Engineer: What is the target, and where is its site?

Analyst: It is the Escherichia coli chaperone NapD. The site spans a sheet with exposed hydrophobic side chains, a neighboring helix and an acidic tail. Every structure and binding effect discussed here is a computer prediction, not a measurement.

Engineer: The target sequence is: MHTNWQVCSLVVQAKSERISDISTQLNAFPGCEVAVSDAPSGQLIVVVEAEDSETLIQTIESVRNVEGVLAVSLVYHQQEEQGEETP

The starting antibody Fv, numbered sequentially along each chain, is: VH: EVQLVESGGGLVKPGGSLRLSCAASGFTYYVLQEHWVRQTPEKRLEWVATISIRRNPTYFPDSVKGRFTISRDNAKNSLYLQMNSLRAEDTAVYYCARLDLKPSTDPNVLSEVWGQGTTVTVSS VL: DIVMTQTPLSLSVTPGQPASISCKSSQRLLDDLGFEHLNWYLQKPGQSPQLLIYYASNRASGVPDRFSGSGSGTDFTLKISRVEAEDVGVYYCMQDYSNRPTFGGGTKVEIK

Structure prediction before any mutation:
Amino acid sequence: MHTNWQVCSLVVQAKSERISDISTQLNAFPGCEVAVSDAPSGQLIVVVEAEDSETLIQTIESVRNVEGVLAVSLVYHQQEEQGEETP
Amino acid sequence: EVQLVESGGGLVKPGGSLRLSCAASGFTYYVLQEHWVRQTPEKRLEWVATISIRRNPTYFPDSVKGRFTISRDNAKNSLYLQMNSLRAEDTAVYYCARLDLKPSTDPNVLSEVWGQGTTVTVSS
Amino acid sequence: DIVMTQTPLSLSVTPGQPASISCKSSQRLLDDLGFEHLNWYLQKPGQSPQLLIYYASNRASGVPDRFSGSGSGTDFTLKISRVEAEDVGVYYCMQDYSNRPTFGGGTKVEIK
């Protein structure tokens, strides 16, 4: 079990008329942010962050289960190591 | 299409400094991290810096740690590499890259992006 | 940092013949979500590196099906089933398991 900070990007597909409502729901999940929404294409780019991979996976499953979500594709995953802050 | 354009390369003496810039243009997807990668005259690819955009931690290999810093101006969609105390072995073509975007069968969704590179020569 | 060891250093291949390039990592590249963080790039003369294969075995968009990737854990292979003239260049493996990506030493592919 990895305990490092977890970050992933998801492409979420939904019908154009549902993009605004789904975006609002996704933004309400802890660690979940809609970075880009494009209603004409029915796409959302969603960033999910979590303290561990188990929580990350649970959030991804919650996204899949939102009514109106047609598909969720994980397109990037990063396990963030201890880094240096730049002042 | 997203394009990355590096600038700021040139000839500099050992011990000198340069600041590289990387400007992004075109259709932009959300970015999680950005990198600087250099290619030596022997054609080796060496990673030299990463910035993670959301939390701003930075990462460097030992070969440049303490001499290079990486920063980003989100309003200008630009990435910078400050290089100090330059040595002959820092001579390379420097690329900026967004490696957190994996291509799909739909070329308009996501793509990994590399710039064209800027040449840094460190020589007496 | 993760060391990527790439062999051979060069290949001279008759057109139409297969080629195989090996990449070994100093640690496993499998993440908690089941992705193998091994990528293959081709740098053609005078160009920036271009992604060929991601997550060990997935072809990037527009990459011909004569290119295939395989492997897991620490041992990975890129195969070209029939080398063509446009395949000339330097091939690199790269790992992006973490925020510190590293590259193999490169394999120069030439036509005999």

What happens with heavy-chain Leu32→Pro + Ser52→Gly + light-chain Arg100→Lys?

Analyst: The leucine rests against target Val7, Val47 and Tyr76, the serine hydrogen-bonds to Glu80, and the arginine touches Glu81. This mutant is a poorer predicted binder. Lysine forms a salt bridge with target Glu81, but proline keeps only Tyr76 and glycine has no lasting contact, so lost coverage may outweigh the gain.

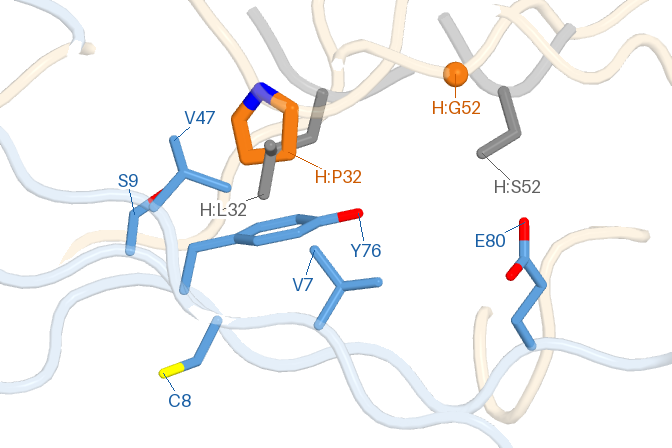
Heavy-chain Leu32→Pro + Ser52→Gly near target Val7, Val47, Tyr76 and Glu80, with old side chains gray, new ones orange and target residues blue. Here and below, any dashes link polar atoms that lie close in one sampled model; the text follows the consensus of the predictions, so the two can differ.

Engineer: And heavy-chain Val31→Pro + Gln33→Glu + Ile53→Asp?

Analyst: Only the glutamine engages the target, hydrogen-bonding to Tyr76. Predicted binding is about unchanged. Glutamate bonds to target Gln78 instead, while proline and aspartate find no steady partner, which suggests an even trade.

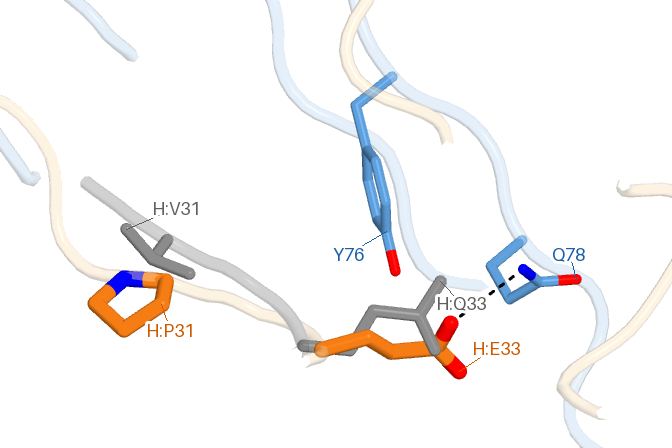
Heavy-chain Val31→Pro + Gln33→Glu with target Tyr76 and Gln78.

Engineer: What about heavy-chain Gln33→Glu + Asp100→Glu?

Analyst: Both original residues contact target Tyr76. The pair is computed to be unfavorable. Heavy-chain Glu33 keeps the hydrogen bond, but Glu100 only grazes target Val75, and the antibody shifts. The longer acid may fit poorly in CDR-H3.

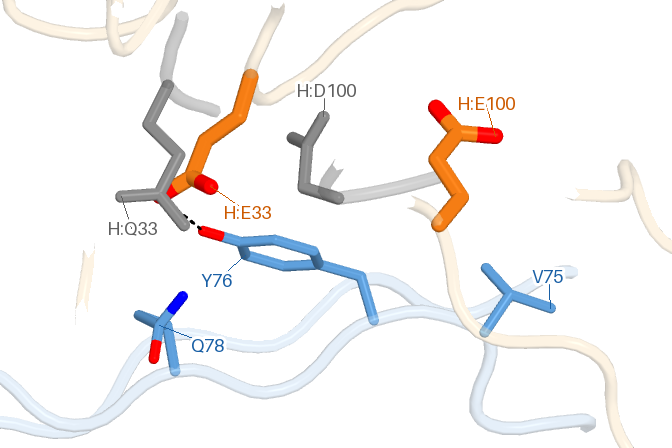
Heavy-chain Gln33→Glu + Asp100→Glu with target Val75, Tyr76 and Gln78.

Engineer: How does heavy-chain Leu99→Tyr + light-chain Arg100→Lys fare?

Analyst: The leucine brushes target Tyr76, and the arginine lies against Glu81. This mutant is expected to be a far stronger binder and becomes the best design so far. Tyrosine has no steady target contact, and lysine hardly reaches Glu81. Heavy-chain Tyr30 gains a hydrogen bond to target Glu33, but the contacts do not explain so large a gain, and neither replacement can be credited alone.

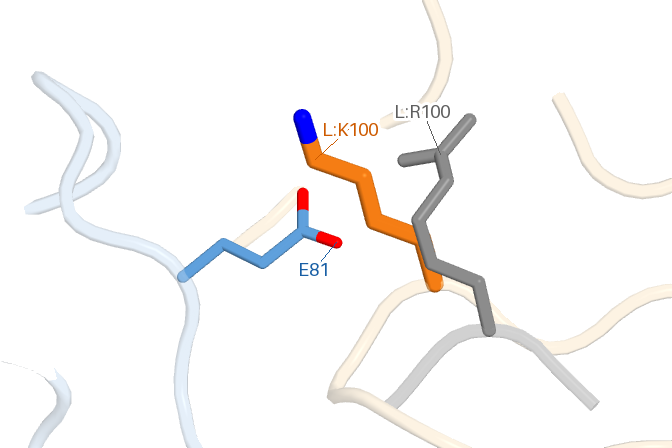
Light-chain Arg100→Lys beside target Glu81.

Engineer: From there, heavy-chain Leu101→Val + light-chain Asp31→Leu?

Analyst: The leucine covers target Ser9 and Ile45, and the aspartate hydrogen-bonds to His77. The result is a poorer predicted binder. Valine reaches only target Ile45, while the new leucine touches His77 and Gln79 without that bond. Shorter reach and lost polar pairing could both contribute.

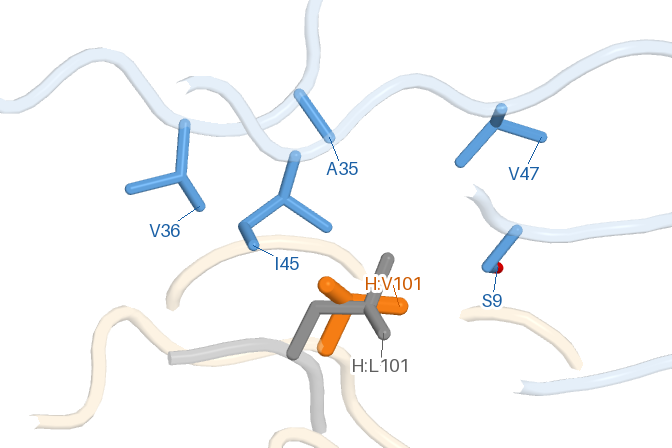
Heavy-chain Leu101→Val near target Ser9 and Ile45.

Engineer: What comes of heavy-chain Gln33→Glu + Pro103→Leu?

Analyst: The glutamine now skims target Tyr76 and Gln78, and the proline meets Val36. The change is computed to be roughly neutral and is not kept. Glutamate bonds to target Tyr76, and leucine spreads across Val36, Asp38 and Ile45. Losing the bond from the heavy-chain Ser104 backbone to target Gln43 may offset this.

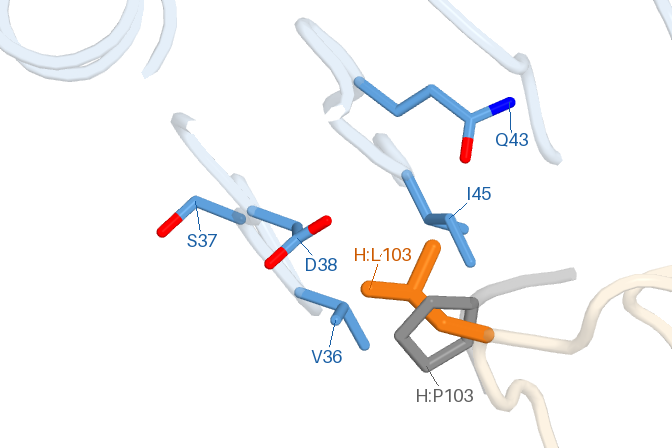
Heavy-chain Pro103→Leu with target Val36, Asp38 and Ile45.

Engineer: And heavy-chain Tyr29→Arg + light-chain Asn99→Arg?

Analyst: The tyrosine leans on target Val36, the asparagine on Glu80. A weaker binder is expected. The heavy-chain arginine loses steady contact, and the light-chain one meets target Gln78. Neither forms a salt bridge, so the added charge apparently fails to repay the lost hydrophobic contact.

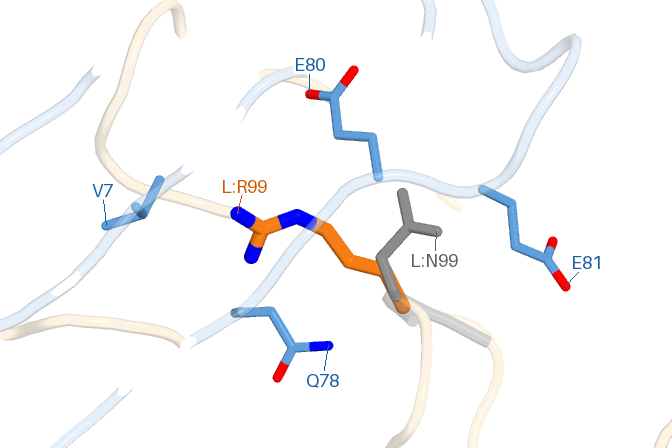
Light-chain Asn99→Arg near target Gln78 and Glu80.

Engineer: How about heavy-chain Gln33→Glu + Val109→Pro?

Analyst: The glutamine lightly touches target Tyr76 and Gln78, while the valine sits against Val11 and Ile45. Predicted binding stays about level. Glutamate bonds to target Tyr76 and proline adds Val75, but heavy-chain Arg54 and Arg55 lose packing against target Glu49, possibly cancelling the benefit.

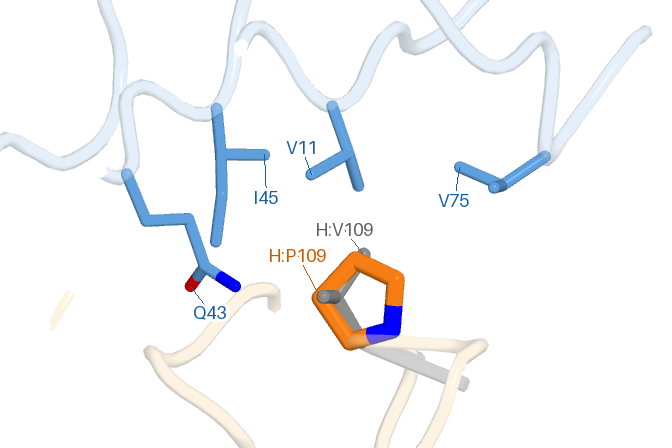
Heavy-chain Val109→Pro with target Val11, Ile45 and Val75.

Engineer: What does heavy-chain Leu32→Pro + Gln33→Glu + Asp100→Glu do?

Analyst: The leucine contacts target Tyr76, the glutamine grazes it and Gln78, and the aspartate has no steady partner. The combination is computed to be unfavorable. Proline retains target Tyr76, heavy-chain Glu33 bonds to target Tyr76 and Gln78, and heavy-chain Glu100 stays unengaged. Heavy-chain Tyr30 loses target Glu33, perhaps because proline constrains CDR-H1.

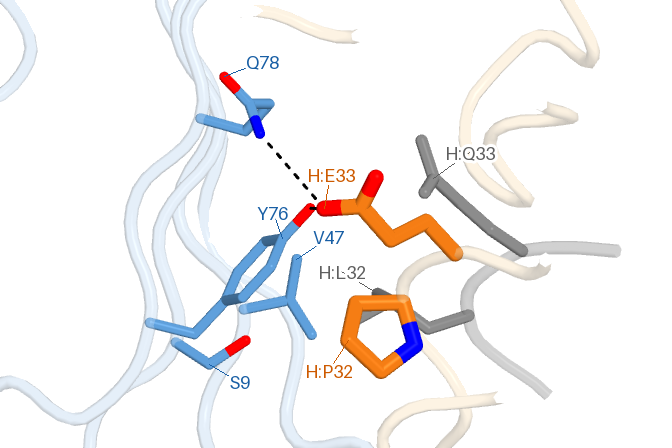
Heavy-chain Leu32→Pro + Gln33→Glu near target Tyr76 and Gln78.

Engineer: And heavy-chain Asn56→Val + light-chain Asn99→His?

Analyst: Only the light-chain asparagine has a steady contact, with target Glu80. The mutant is expected to bind about equally well. Valine reaches target Thr86 and Pro87, and histidine bonds to Glu84. These tail contacts may compensate for heavy-chain Arg54 losing its salt bridges to target Glu33 and Glu49.

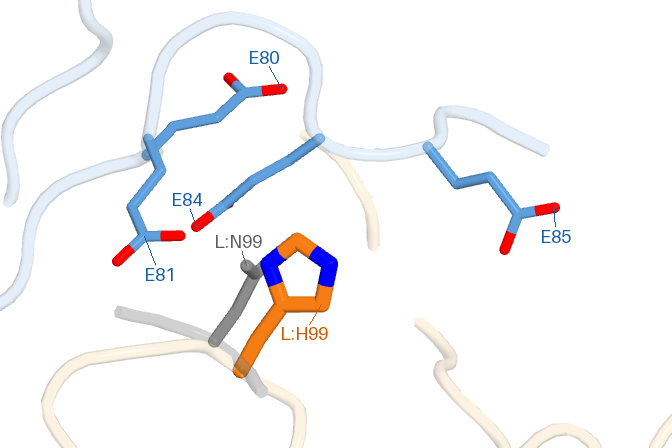
Light-chain Asn99→His with target Glu80 and Glu84.

Engineer: What about heavy-chain Gln33→Glu + Ser52→Arg + Pro103→Leu?

Analyst: The glutamine skims target Tyr76 and Gln78, the serine brushes Glu80, and the proline touches Val36. This is a slightly better predicted binder, and all three replacements carry forward. Glutamate bonds to target Tyr76, leucine covers Val11, Gln43 and Ile45, and arginine bonds to Gln78 and the Gln79 backbone. The other two replacements were neutral together, so arginine probably tips the balance through its longer reach.

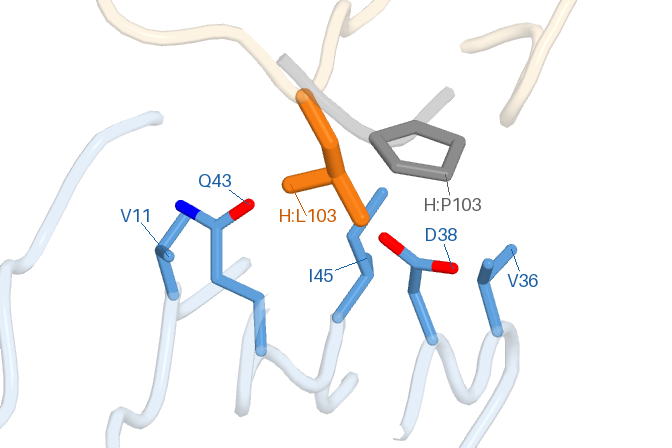
Heavy-chain Pro103→Leu among target Val11, Val36, Gln43 and Ile45.

Engineer: How does heavy-chain Arg54→Thr + light-chain Asp32→Ser compare?

Analyst: The arginine lies across target Val7 and Val47 and pairs with Glu33 and Glu49, while the aspartate bonds to Ser53 on the target helix. The change is computed to be slightly unfavorable. Threonine touches target Val7 and Glu49 without salt bridges, and serine makes only glancing contacts. Either polar loss could matter.

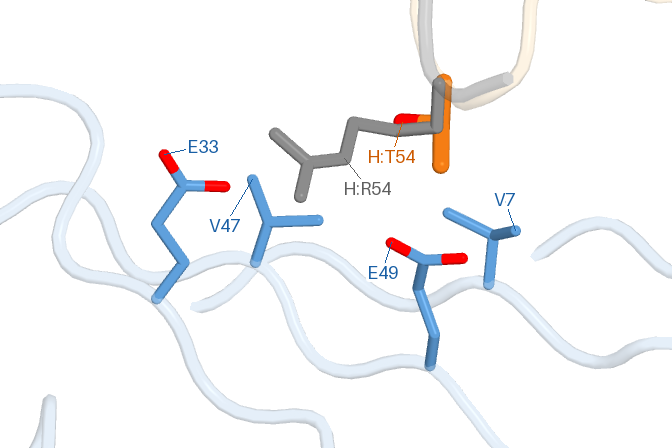
Heavy-chain Arg54→Thr with target Val7, Glu33, Val47 and Glu49.

Engineer: And heavy-chain Tyr29→Phe + Arg52→Ser + light-chain Lys100→Arg?

Analyst: The tyrosine grazes target Val36 and Ile45, the arginine bonds to Gln78 and Gln79, and the lysine brushes Glu84. This mutant is expected to be a weaker binder. Phenylalanine meets target Val36, serine bonds to Glu80, and the new arginine pairs with Glu81. These contacts seemingly cannot replace those of heavy-chain Arg52, though its effect is not isolated here.

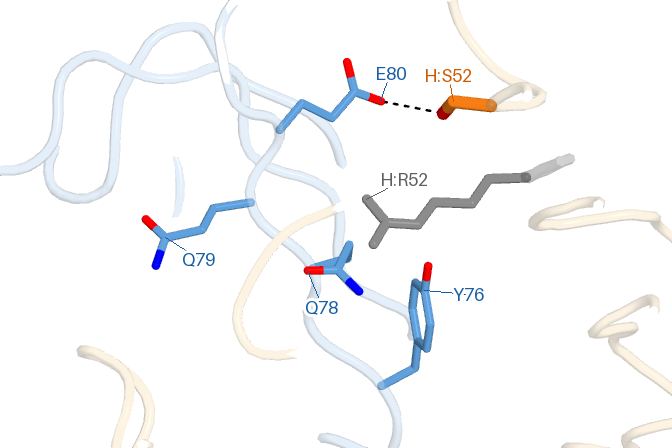
Heavy-chain Arg52→Ser near target Gln78, Gln79 and Glu80.

Engineer: What happens with light-chain Ala60→Gln + Pro101→Tyr?

Analyst: Neither original residue, in CDR-L2 and CDR-L3 respectively, steadily contacts the target. The pair is computed to be favorable, giving a new best design so far. Glutamine stays unengaged, tyrosine just reaches target Gln78, and heavy-chain Tyr59 gains contact with target Glu84. These small changes leave the gain largely unexplained, although an effect on loop shape is possible.

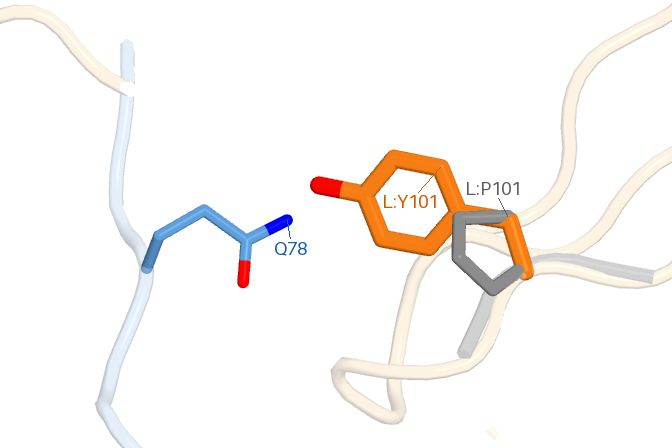
Light-chain Pro101→Tyr beside target Gln78.

Engineer: And heavy-chain Arg52→Gln + Arg54→Asn?

Analyst: The first arginine engages target Gln78 and the Gln79 backbone, and the second spans Val7, Val47, Glu33 and Glu49. The mutant is a poorer predicted binder. Glutamine bonds to target Tyr76, while asparagine keeps only Val7. Shorter, neutral side chains probably suit this acidic region less well.

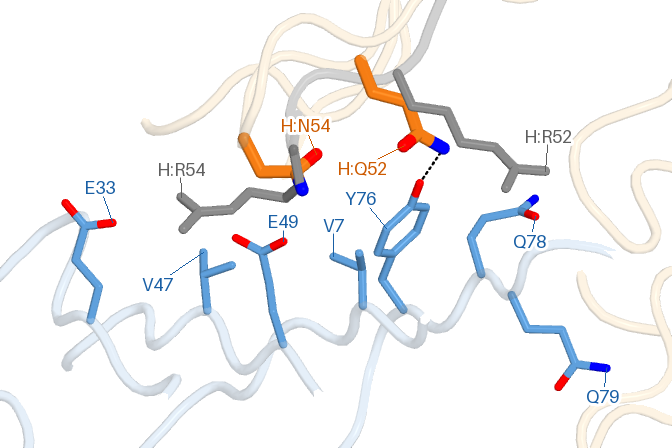
Heavy-chain Arg52→Gln + Arg54→Asn with target Val7, Glu33, Glu49, Tyr76 and Gln78.

Engineer: What about heavy-chain Asn56→Ile + light-chain Asp32→Trp?

Analyst: The asparagine skims target Pro87, and the aspartate bonds to Ser53. Computed binding hardly changes, so neither replacement is kept. The isoleucine backbone bonds to target Thr86, while tryptophan bonds to Gln6 and covers His2, Ser53, Leu56, Ile57 and His77. Heavy-chain Tyr30 meanwhile leaves target Val36 and Ile45, perhaps offsetting the broader coverage.

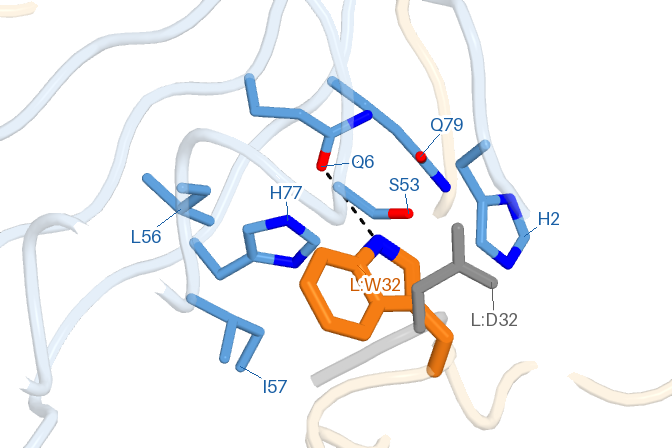
Light-chain Asp32→Trp among target Gln6, Ser53, Leu56, Ile57 and His77.

Engineer: How does light-chain Asn99→Ser + Tyr101→Leu fare?

Analyst: The asparagine rests on target Glu81, and the tyrosine grazes Gln78. A weaker binder is expected. Serine adds a hydrogen bond to target Glu81, but leucine has no lasting contact, and heavy-chain Arg52 loses its bond to target Gln79. The tyrosine may help position nearby side chains.

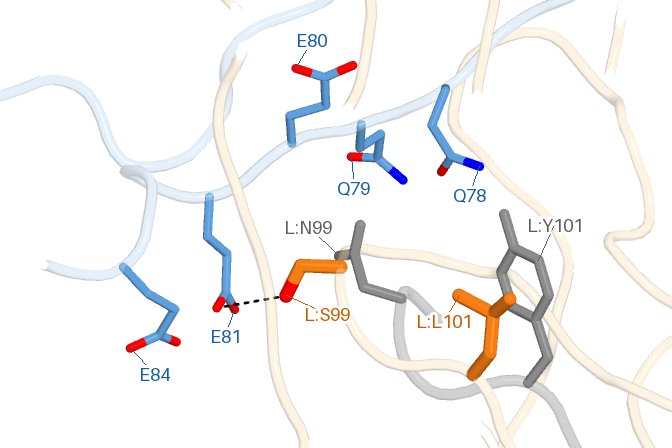
Light-chain Asn99→Ser + Tyr101→Leu near target Gln78, Gln79 and Glu81.

Engineer: And heavy-chain Glu33→Met + Arg52→Tyr?

Analyst: The glutamate bonds to target Tyr76, and the arginine lies along Gln78 and bonds to the Gln79 backbone. This pair is computed to be strongly unfavorable. Methionine still touches target Tyr76 and tyrosine meets Glu80, but both hydrogen bonds disappear. Bulk seems a poor substitute for polar pairing here.

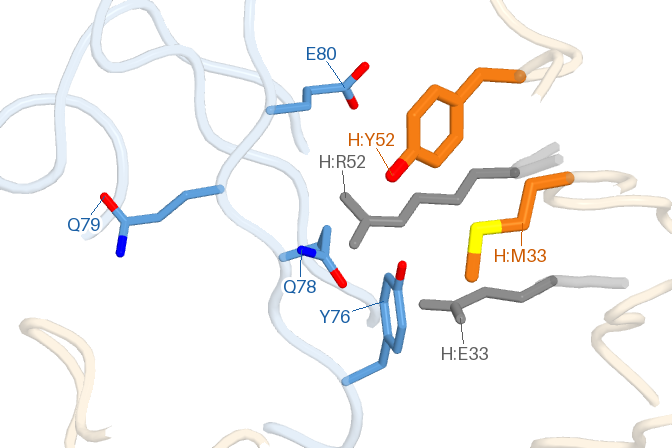
Heavy-chain Glu33→Met + Arg52→Tyr with target Tyr76, Gln78, Gln79 and Glu80.

Engineer: What comes of heavy-chain Arg54→Thr + Pro57→Ala + Tyr99→Gly?

Analyst: The arginine spans target Val7, Val47, Glu33 and Glu49, the proline touches Thr86, and the tyrosine now rests against Tyr76. The result is a poorer predicted binder. Threonine keeps target Val7 and Glu49 without salt bridges, alanine only brushes Glu80, and glycine has no steady contact. Lost charge and lost packing probably both contribute.

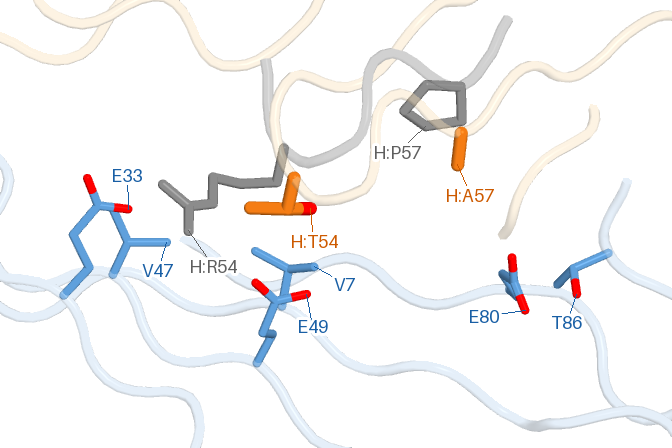
Heavy-chain Arg54→Thr + Pro57→Ala near target Val7, Glu33, Glu49, Glu80 and Thr86.

Engineer: Which design is best overall?

Analyst: It carries heavy-chain Gln33→Glu + Ser52→Arg + Leu99→Tyr + Pro103→Leu and light-chain Ala60→Gln + Arg100→Lys + Pro101→Tyr. It is a far better predicted binder than the start, with a confidently modelled interface.

Its sequence is: VH: EVQLVESGGGLVKPGGSLRLSCAASGFTYYVLEEHWVRQTPEKRLEWVATIRIRRNPTYFPDSVKGRFTISRDNAKNSLYLQMNSLRAEDTAVYYCARYDLKLSTDPNVLSEVWGQGTTVTVSS VL: DIVMTQTPLSLSVTPGQPASISCKSSQRLLDDLGFEHLNWYLQKPGQSPQLLIYYASNRQSGVPDRFSGSGSGTDFTLKISRVEAEDVGVYYCMQDYSNKYTFGGGTKVEIK

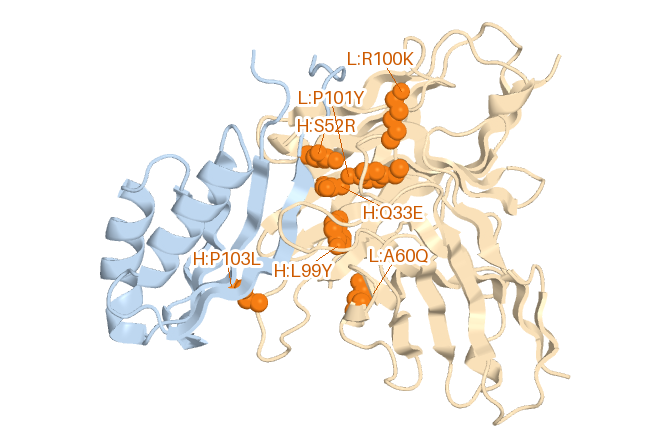
The final complex, with the target pale blue, the binder pale orange and side chains that differ from the start as orange spheres.

Engineer: What does this target want from a binder?

Analyst: The predictions favor hydrogen-bonding partners for target Tyr76 and the Gln79 backbone, supplied by heavy-chain Glu33 and Arg52. They also favor a long, positive side chain at heavy-chain position 54, crossing the target's valines to reach its Glu33 and Glu49.

Hydrophobic heavy-chain Tyr30, Leu101 and Leu103 cover the sheet around target Ile45, while heavy-chain Leu32 and Tyr99 meet target Tyr76. Light-chain Leu33 and Phe35 cover target Leu74, and light-chain Asp31 and Asp32 bond to target His77 and Ser53. Tyrosines at heavy-chain 99 and light-chain 101 accompany the clearest predicted gains, though neither is tested alone.

The predictions argue against proline at heavy-chain 32, glutamate at heavy-chain 100, and neutral replacements for heavy-chain Arg52 or Arg54, all judged in combinations. Extra tail contacts or broader coverage bring no predicted gain in mutants that also give up contacts on the sheet.